# Mutations in a nanobody modelled against a Reichenbachiella hemoglobin-like flavoprotein

The target is a hemoglobin-like flavoprotein from Reichenbachiella, possibly a single domain of it.

Target sequence: MKELTSREIQVLKKSWKDMAPRLHEMTACFYNNLYSIDRALVPSFSDQLAMYKQADKALYSIGFLIASLENLLIANAGIRKIFSEYGATHKKIKLSDSSKVIKAFILAAKSTLRDEWSNETSICWYRLFTILLELLNNRMTYTRPEHLRI

Starting nanobody, numbered sequentially: EVQLVESGGGLVQPGGSLRLSCAASGRTFNTYFVGWYRQAPGKGRELVAGISSIIGRTGYADSVKGRFTISRDNAKNTLYLQMNSLRPEDTAVYYCAFETLSFSGGDFTDYTYWGQGTLVTVSS

All structures and effects on binding described here come from computational prediction, not from laboratory measurement.

## Trial 1: S52A, R57K and D110E

The predicted outcome of S52A, R57K and D110E for engagement of the target is essentially no change. In CDR2, Ala52 rests against the target's Tyr52 and Asp56, as serine does. The binder's new Lys57 still meets target Tyr52 but loses arginine's hydrogen bond and packing with target His24. In CDR3, Glu110 preserves the salt bridge to target Lys57 and adds packing against it. Gains and losses may cancel, and the starting design remains the parent sequence.

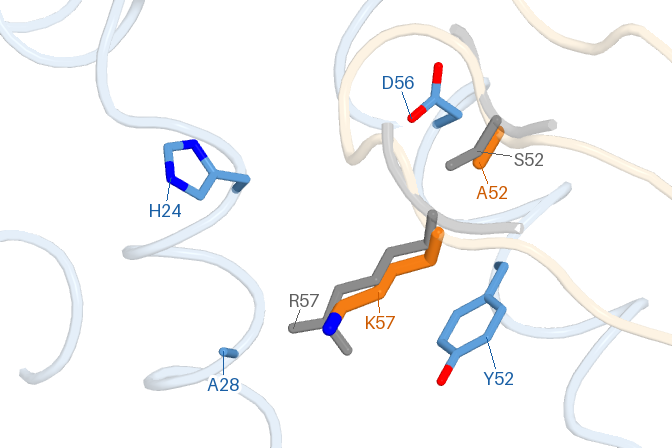
R57K and S52A near target His24, Tyr52 and Asp56, with old side chains in gray, new ones in orange and target residues in blue. Only one of the repeated predictions is pictured each time, with dashes for its possible hydrogen bonds; a bond that most other predictions lack is treated as absent in the text.

## Trial 2: R57K

When R57K alone is introduced into the parent sequence, predicted binding is greatly weakened. The binder's Arg57 hydrogen-bonds to target His24 and lies against Tyr52, a role that may suit its flat guanidinium group better than lysine's amine. The variant cannot be placed reliably on the target. Since trial 1 tolerates the same lysine, its cost apparently depends on the accompanying residues.

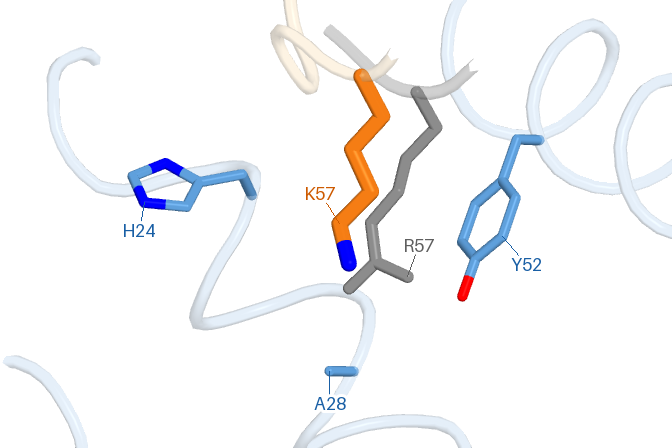
R57K beside target His24, Ala28 and Tyr52.

## Trial 3: F33Y, L101S and F108N

The variant combining F33Y, L101S and F108N is predicted to bind more loosely than the parent sequence. Phe33 in CDR1 contacts target Leu49 and Lys53, while Leu101 and Phe108 in CDR3 both cover target Ser61 and Phe64. All three replacements are more polar, and two are smaller, so lost hydrophobic contact is a plausible cause. The variant's position is too uncertain to confirm this.

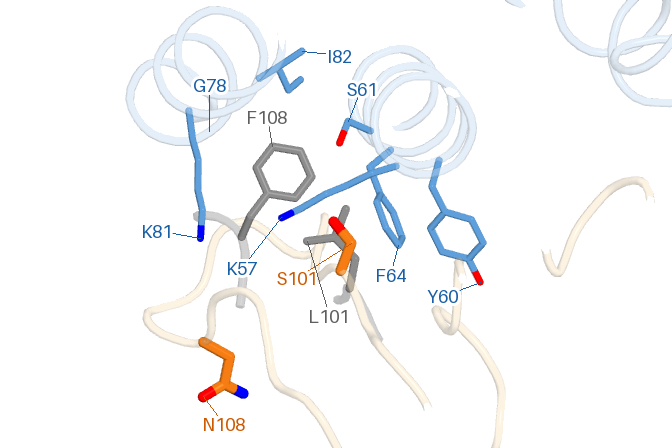
F108N and L101S, overlaid on the parent's pose, near target Lys57, Ser61 and Phe64.

## Trial 4: G106D

For engagement of the target, G106D brings a large predicted loss. Gly106 in CDR3 has no steady target contact in the parent sequence, and the variant has no dependable placement, so contacts do not explain the result. Glycine may permit a loop shape that aspartate disfavors.

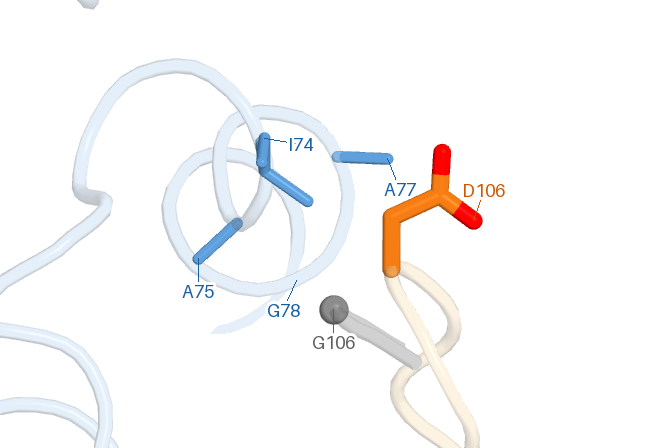
G106D near target Ile74, Ala77 and Gly78.

## Trial 5: F33S, G50T and G105S

With F33S, G50T and G105S introduced, modelled binding is much weaker. Serine removes the binder's aromatic ring from target Leu49 and Lys53. Threonine adds a branched side chain to CDR2 where Gly50 only grazes target Leu49, and Gly105 in CDR3 has no persistent contact to lose. The complex is poorly defined, and any of the three could be responsible.

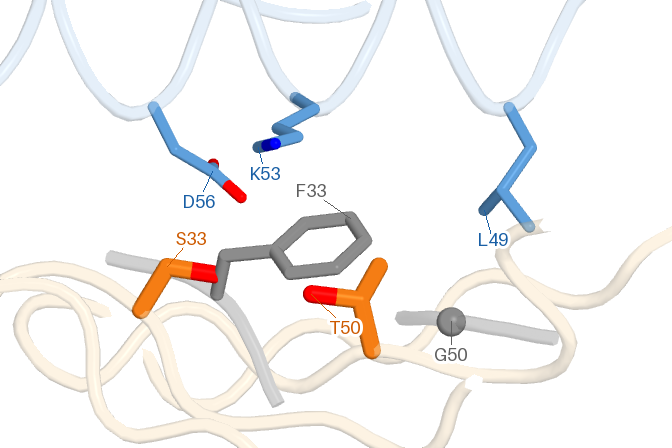
F33S and G50T near target Leu49, Lys53 and Asp56.

## Trial 6: N30Y, I55G and F103Y

A variant carrying N30Y, I55G and F103Y is expected to be far looser on the target than the parent sequence. Ile55 in CDR2 nestles among target His24, Thr27, Ala55, Asp56 and Leu59, and glycine gives up that entire side chain. The other mutations alter CDR1 residue Asn30, against target Tyr60, and CDR3 residue Phe103, against target Phe64. Losing the isoleucine is a likely but unisolated cause, and no trustworthy arrangement emerges.

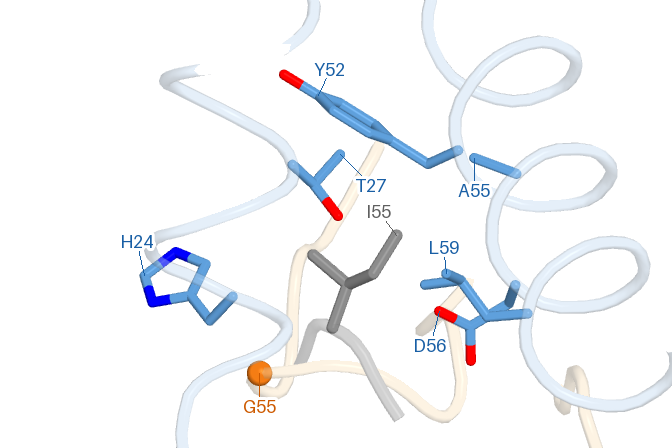
I55G, overlaid on the parent's pose, among target His24, Thr27, Asp56 and Leu59.

## Trial 7: G50I

The computed outcome of G50I is a large loss of engagement. The binder's Gly50 makes only glancing contact with target Leu49. Isoleucine might seem a natural partner for leucine, yet the variant finds no well-defined position. This site may have little room for a side chain, as trial 5 also allows.

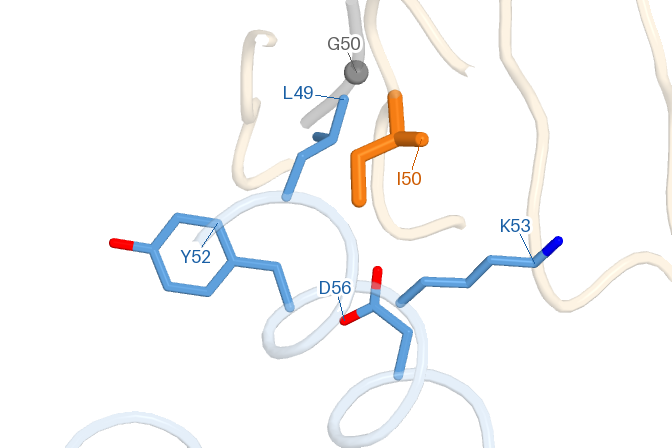
G50I beside target Leu49, Tyr52 and Lys53.

## Trial 8: S53L

When S53L enters the parent sequence, binding is predicted to weaken sharply. Ser53 in CDR2 hydrogen-bonds to target Asp56 through its backbone, which leucine could in principle also do. That contact therefore does not explain the loss, and the variant's placement is too uncertain to reveal another cause.

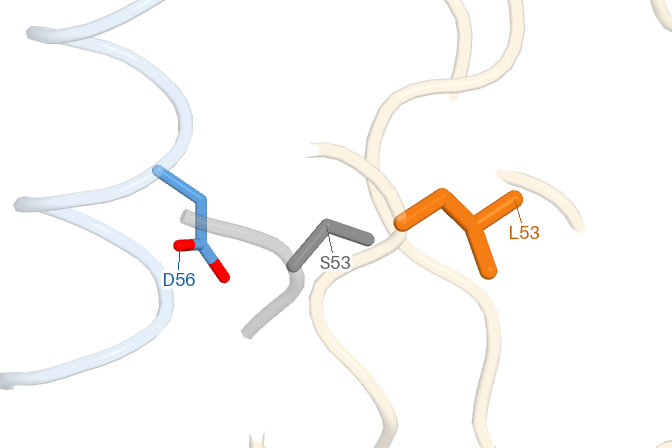
S53L beside target Asp56.

## Trial 9: G105S

G105S is predicted to leave the nanobody bound much more loosely than the parent sequence. The binder's Gly105 has no lasting target contact, and the variant cannot be positioned with confidence. As with neighboring Gly106, an effect on CDR3 shape is conceivable. This mutation alone could account for the loss in trial 5.

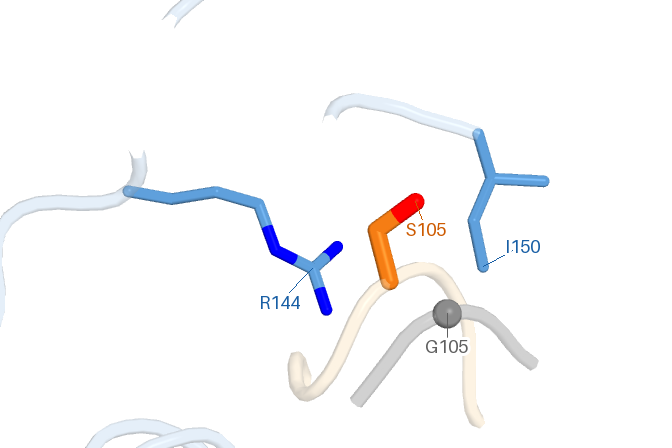
G105S with target Arg144 and Ile150.

## Trial 10: S53L, T58I and S102D

The expected outcome of S53L, T58I and S102D is a loss of engagement. Besides changing the binder residue whose backbone bonds to target Asp56, this trial alters two marginal contacts: CDR2 Thr58 with target Tyr52, and CDR3 Ser102 with target Phe64. The decline is milder than with S53L alone, but the uncertain complex does not show why.

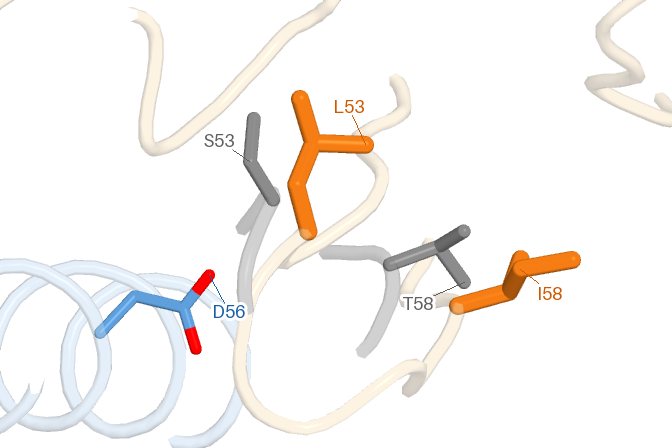
S53L and T58I, with target Asp56.

## Trial 11: T31Y, F33W and S53F

When T31Y, F33W and S53F are introduced together, predicted binding falls steeply. In the parent sequence, CDR1 Thr31 brushes target Tyr60, Phe33 meets target Leu49 and Lys53, and Ser53 bonds to target Asp56. Each replacement is a larger aromatic residue, so crowding is possible, although there is no reliable model of the complex in which to check it.

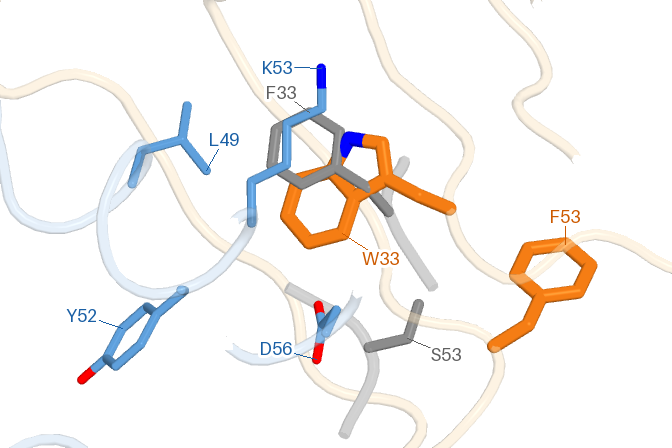
F33W and S53F near target Leu49, Lys53 and Asp56.

## Trial 12: N30F, F33E and G106L

The N30F, F33E and G106L variant is modelled as much looser on the target than the parent sequence. Phenylalanine replaces the binder's Asn30 beside target Tyr60. Glu33 could conceivably pair with target Lys53, but it sacrifices the ring against Leu49, and the binder's Glu99 already pairs with that lysine. Gly106, sensitive in trial 4, is also lost. The variant settles into no clear position, and the causes cannot be separated.

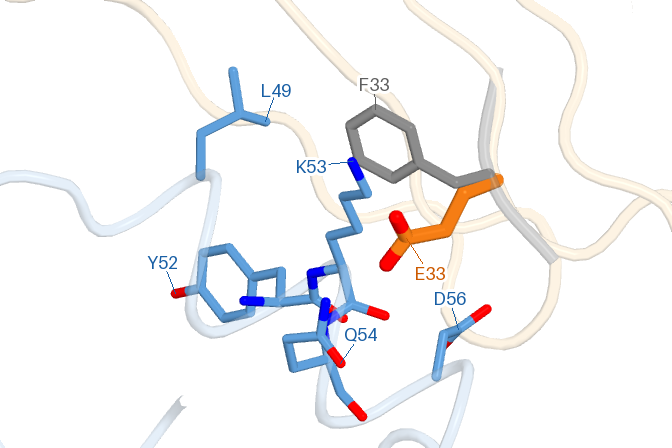
F33E, overlaid on the parent's pose, near target Leu49 and Lys53.

## Trial 13: S53L, G56R and D110E

The predicted outcome of S53L, G56R and D110E is an improvement in engagement, and all three are carried into the new parent sequence. The binder's Leu53 keeps the backbone hydrogen bond to target Asp56, and Glu110 keeps the salt bridge to target Lys57. Arg56 in CDR2, like the glycine before it, makes no steady contact.

Elsewhere, the binder's Ser52 exchanges packing against target Asp56 for a hydrogen bond, while Ile54 loses contact with target Leu23 and Leu101 with target Ser61. These shifts do not clearly explain the gain, and no single mutation can be credited. Given trials 8 and 10, the effect of Leu53 evidently depends on context.

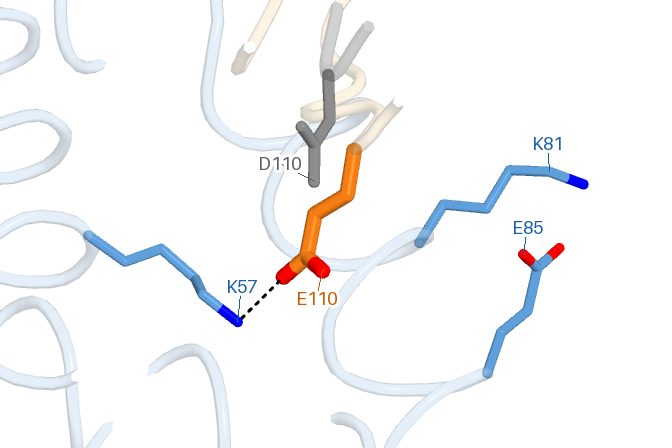
D110E near target Lys57, Lys81 and Glu85.

## Trial 14: S52A

When S52A is introduced into this parent sequence, modelled binding improves, and the mutation is retained. The binder gives up the hydrogen bond from Ser52 to target Asp56, and alanine instead fits against target Tyr52 and Asp56. Since the CDR2 backbone already bonds to that aspartate, the hydroxyl may be dispensable, with a small nonpolar group better suited to the adjacent ring.

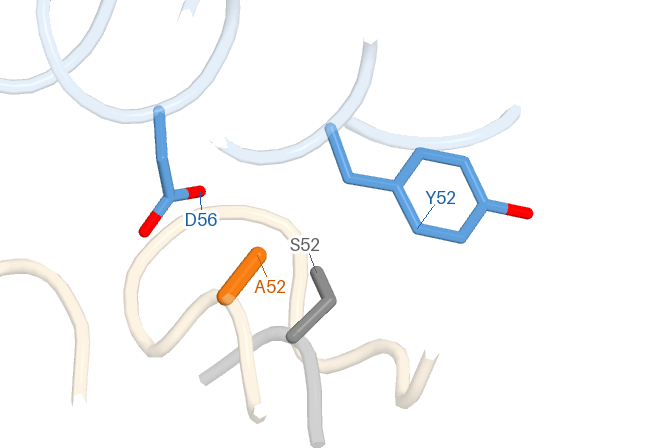
S52A beside target Tyr52 and Asp56.

## Trial 15: G50S, I54F and F103Y

Together, G50S, I54F and F103Y are expected to make binding far looser than in the parent sequence. Ile54 in CDR2 contacts target Asp56, Leu59 and Tyr60, where a rigid ring may fit poorly. The binder's Phe103 now lies against target Phe64, Ile74 and Ala77, a nonpolar patch offering little to a hydroxyl. Gly50 again acquires a side chain. With the variant's placement unresolved, each explanation remains tentative.

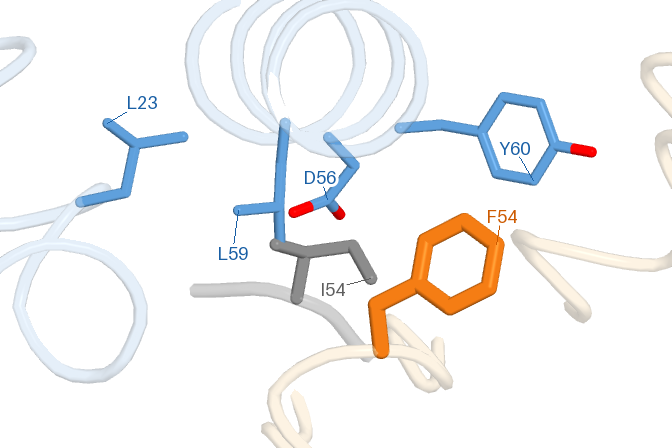
I54F among target Leu23, Asp56, Leu59 and Tyr60.

## Trial 16: D107N

The computed outcome of D107N for engagement is essentially no change, and the parent sequence keeps its aspartate. Asp107 in CDR3 forms a salt bridge with target Arg80, which asparagine replaces with a hydrogen bond. A neutral polar partner thus appears sufficient for this arginine.

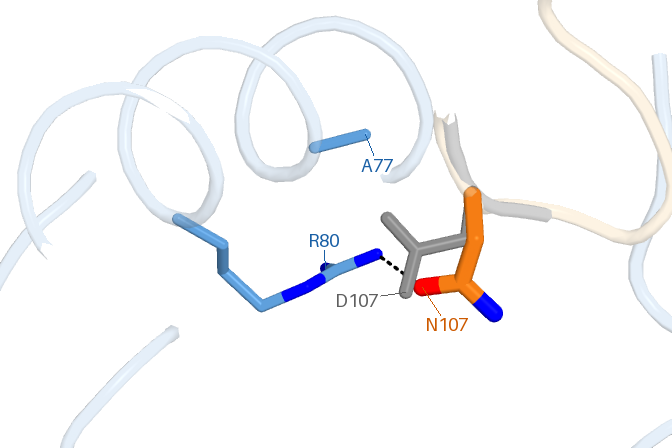
D107N near target Ala77 and Arg80.

## Trial 17: G50Q, I54T and D107S

When G50Q, I54T and D107S are introduced, predicted binding is greatly weakened. On the binder, glutamine adds bulk at Gly50 near target Leu49, threonine reduces the nonpolar surface that Ile54 offers target Leu59 and Tyr60, and serine may be too short to reach target Arg80. No convincing complex emerges to distinguish these possibilities.

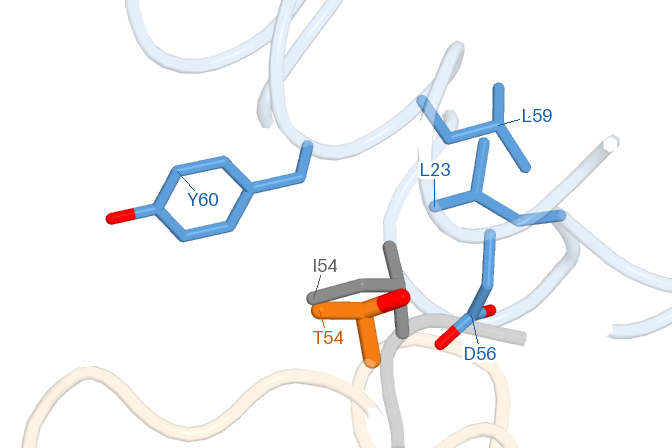
I54T, overlaid on the parent's pose, near target Asp56, Leu59 and Tyr60.

## The resulting design and the target's preferences

The best design is that of trial 14, carrying S52A, S53L, G56R and D110E. It is predicted to bind far better than the starting nanobody, although its modelled interface is only moderately certain.

Final sequence: EVQLVESGGGLVQPGGSLRLSCAASGRTFNTYFVGWYRQAPGKGRELVAGIALIIRRTGYADSVKGRFTISRDNAKNTLYLQMNSLRPEDTAVYYCAFETLSFSGGDFTEYTYWGQGTLVTVSS

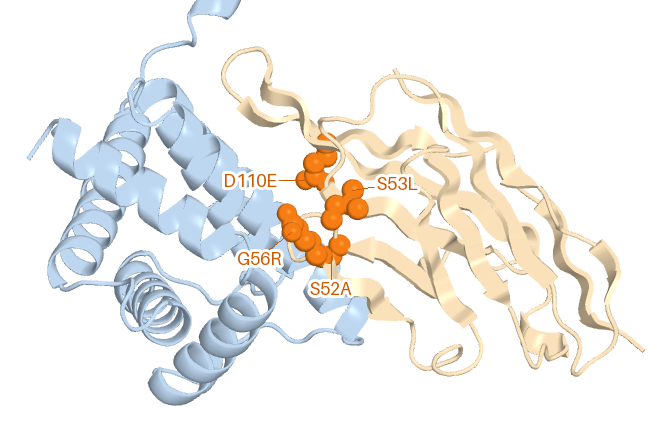
The final complex, with the target in pale blue, the binder in pale orange and the mutated side chains as orange spheres.

The predictions favor a CDR2 that hydrogen-bonds to target Asp56 through the backbone of residues 53 to 55. Around it sit a small Ala52 against target Tyr52, aliphatic Ile54 against Leu59 and Tyr60, Ile55 against Leu23 and His24, and Arg57 bonded to His24. Leu53 is favored only in combination with Arg56 and Glu110.

The target's other nonpolar surfaces are met by hydrophobic side chains: the binder's Phe33 and Leu47 at Leu49, Tyr32 and Leu101 at Tyr60, and Phe103 and Phe108 around Phe64 and Ala77. Support for these comes from modelled contacts and combined mutations, since none is changed alone.

The target's basic residues take acidic or polar partners. Binder Glu99 and Tyr37 engage Lys53, and either aspartate or asparagine at 107 serves Arg80. Binder Glu110 bridges target Lys57 and Lys81, though it also lies near the like-charged Glu85.

The predictions disfavor replacing the binder's Gly50, Gly105 or Gly106, the last of which bonds to target Arg80 through its backbone in the final complex. They also argue against introducing R57K or S53L alone into the starting design and, less directly, against disturbing Phe33, Ile54 or Ile55.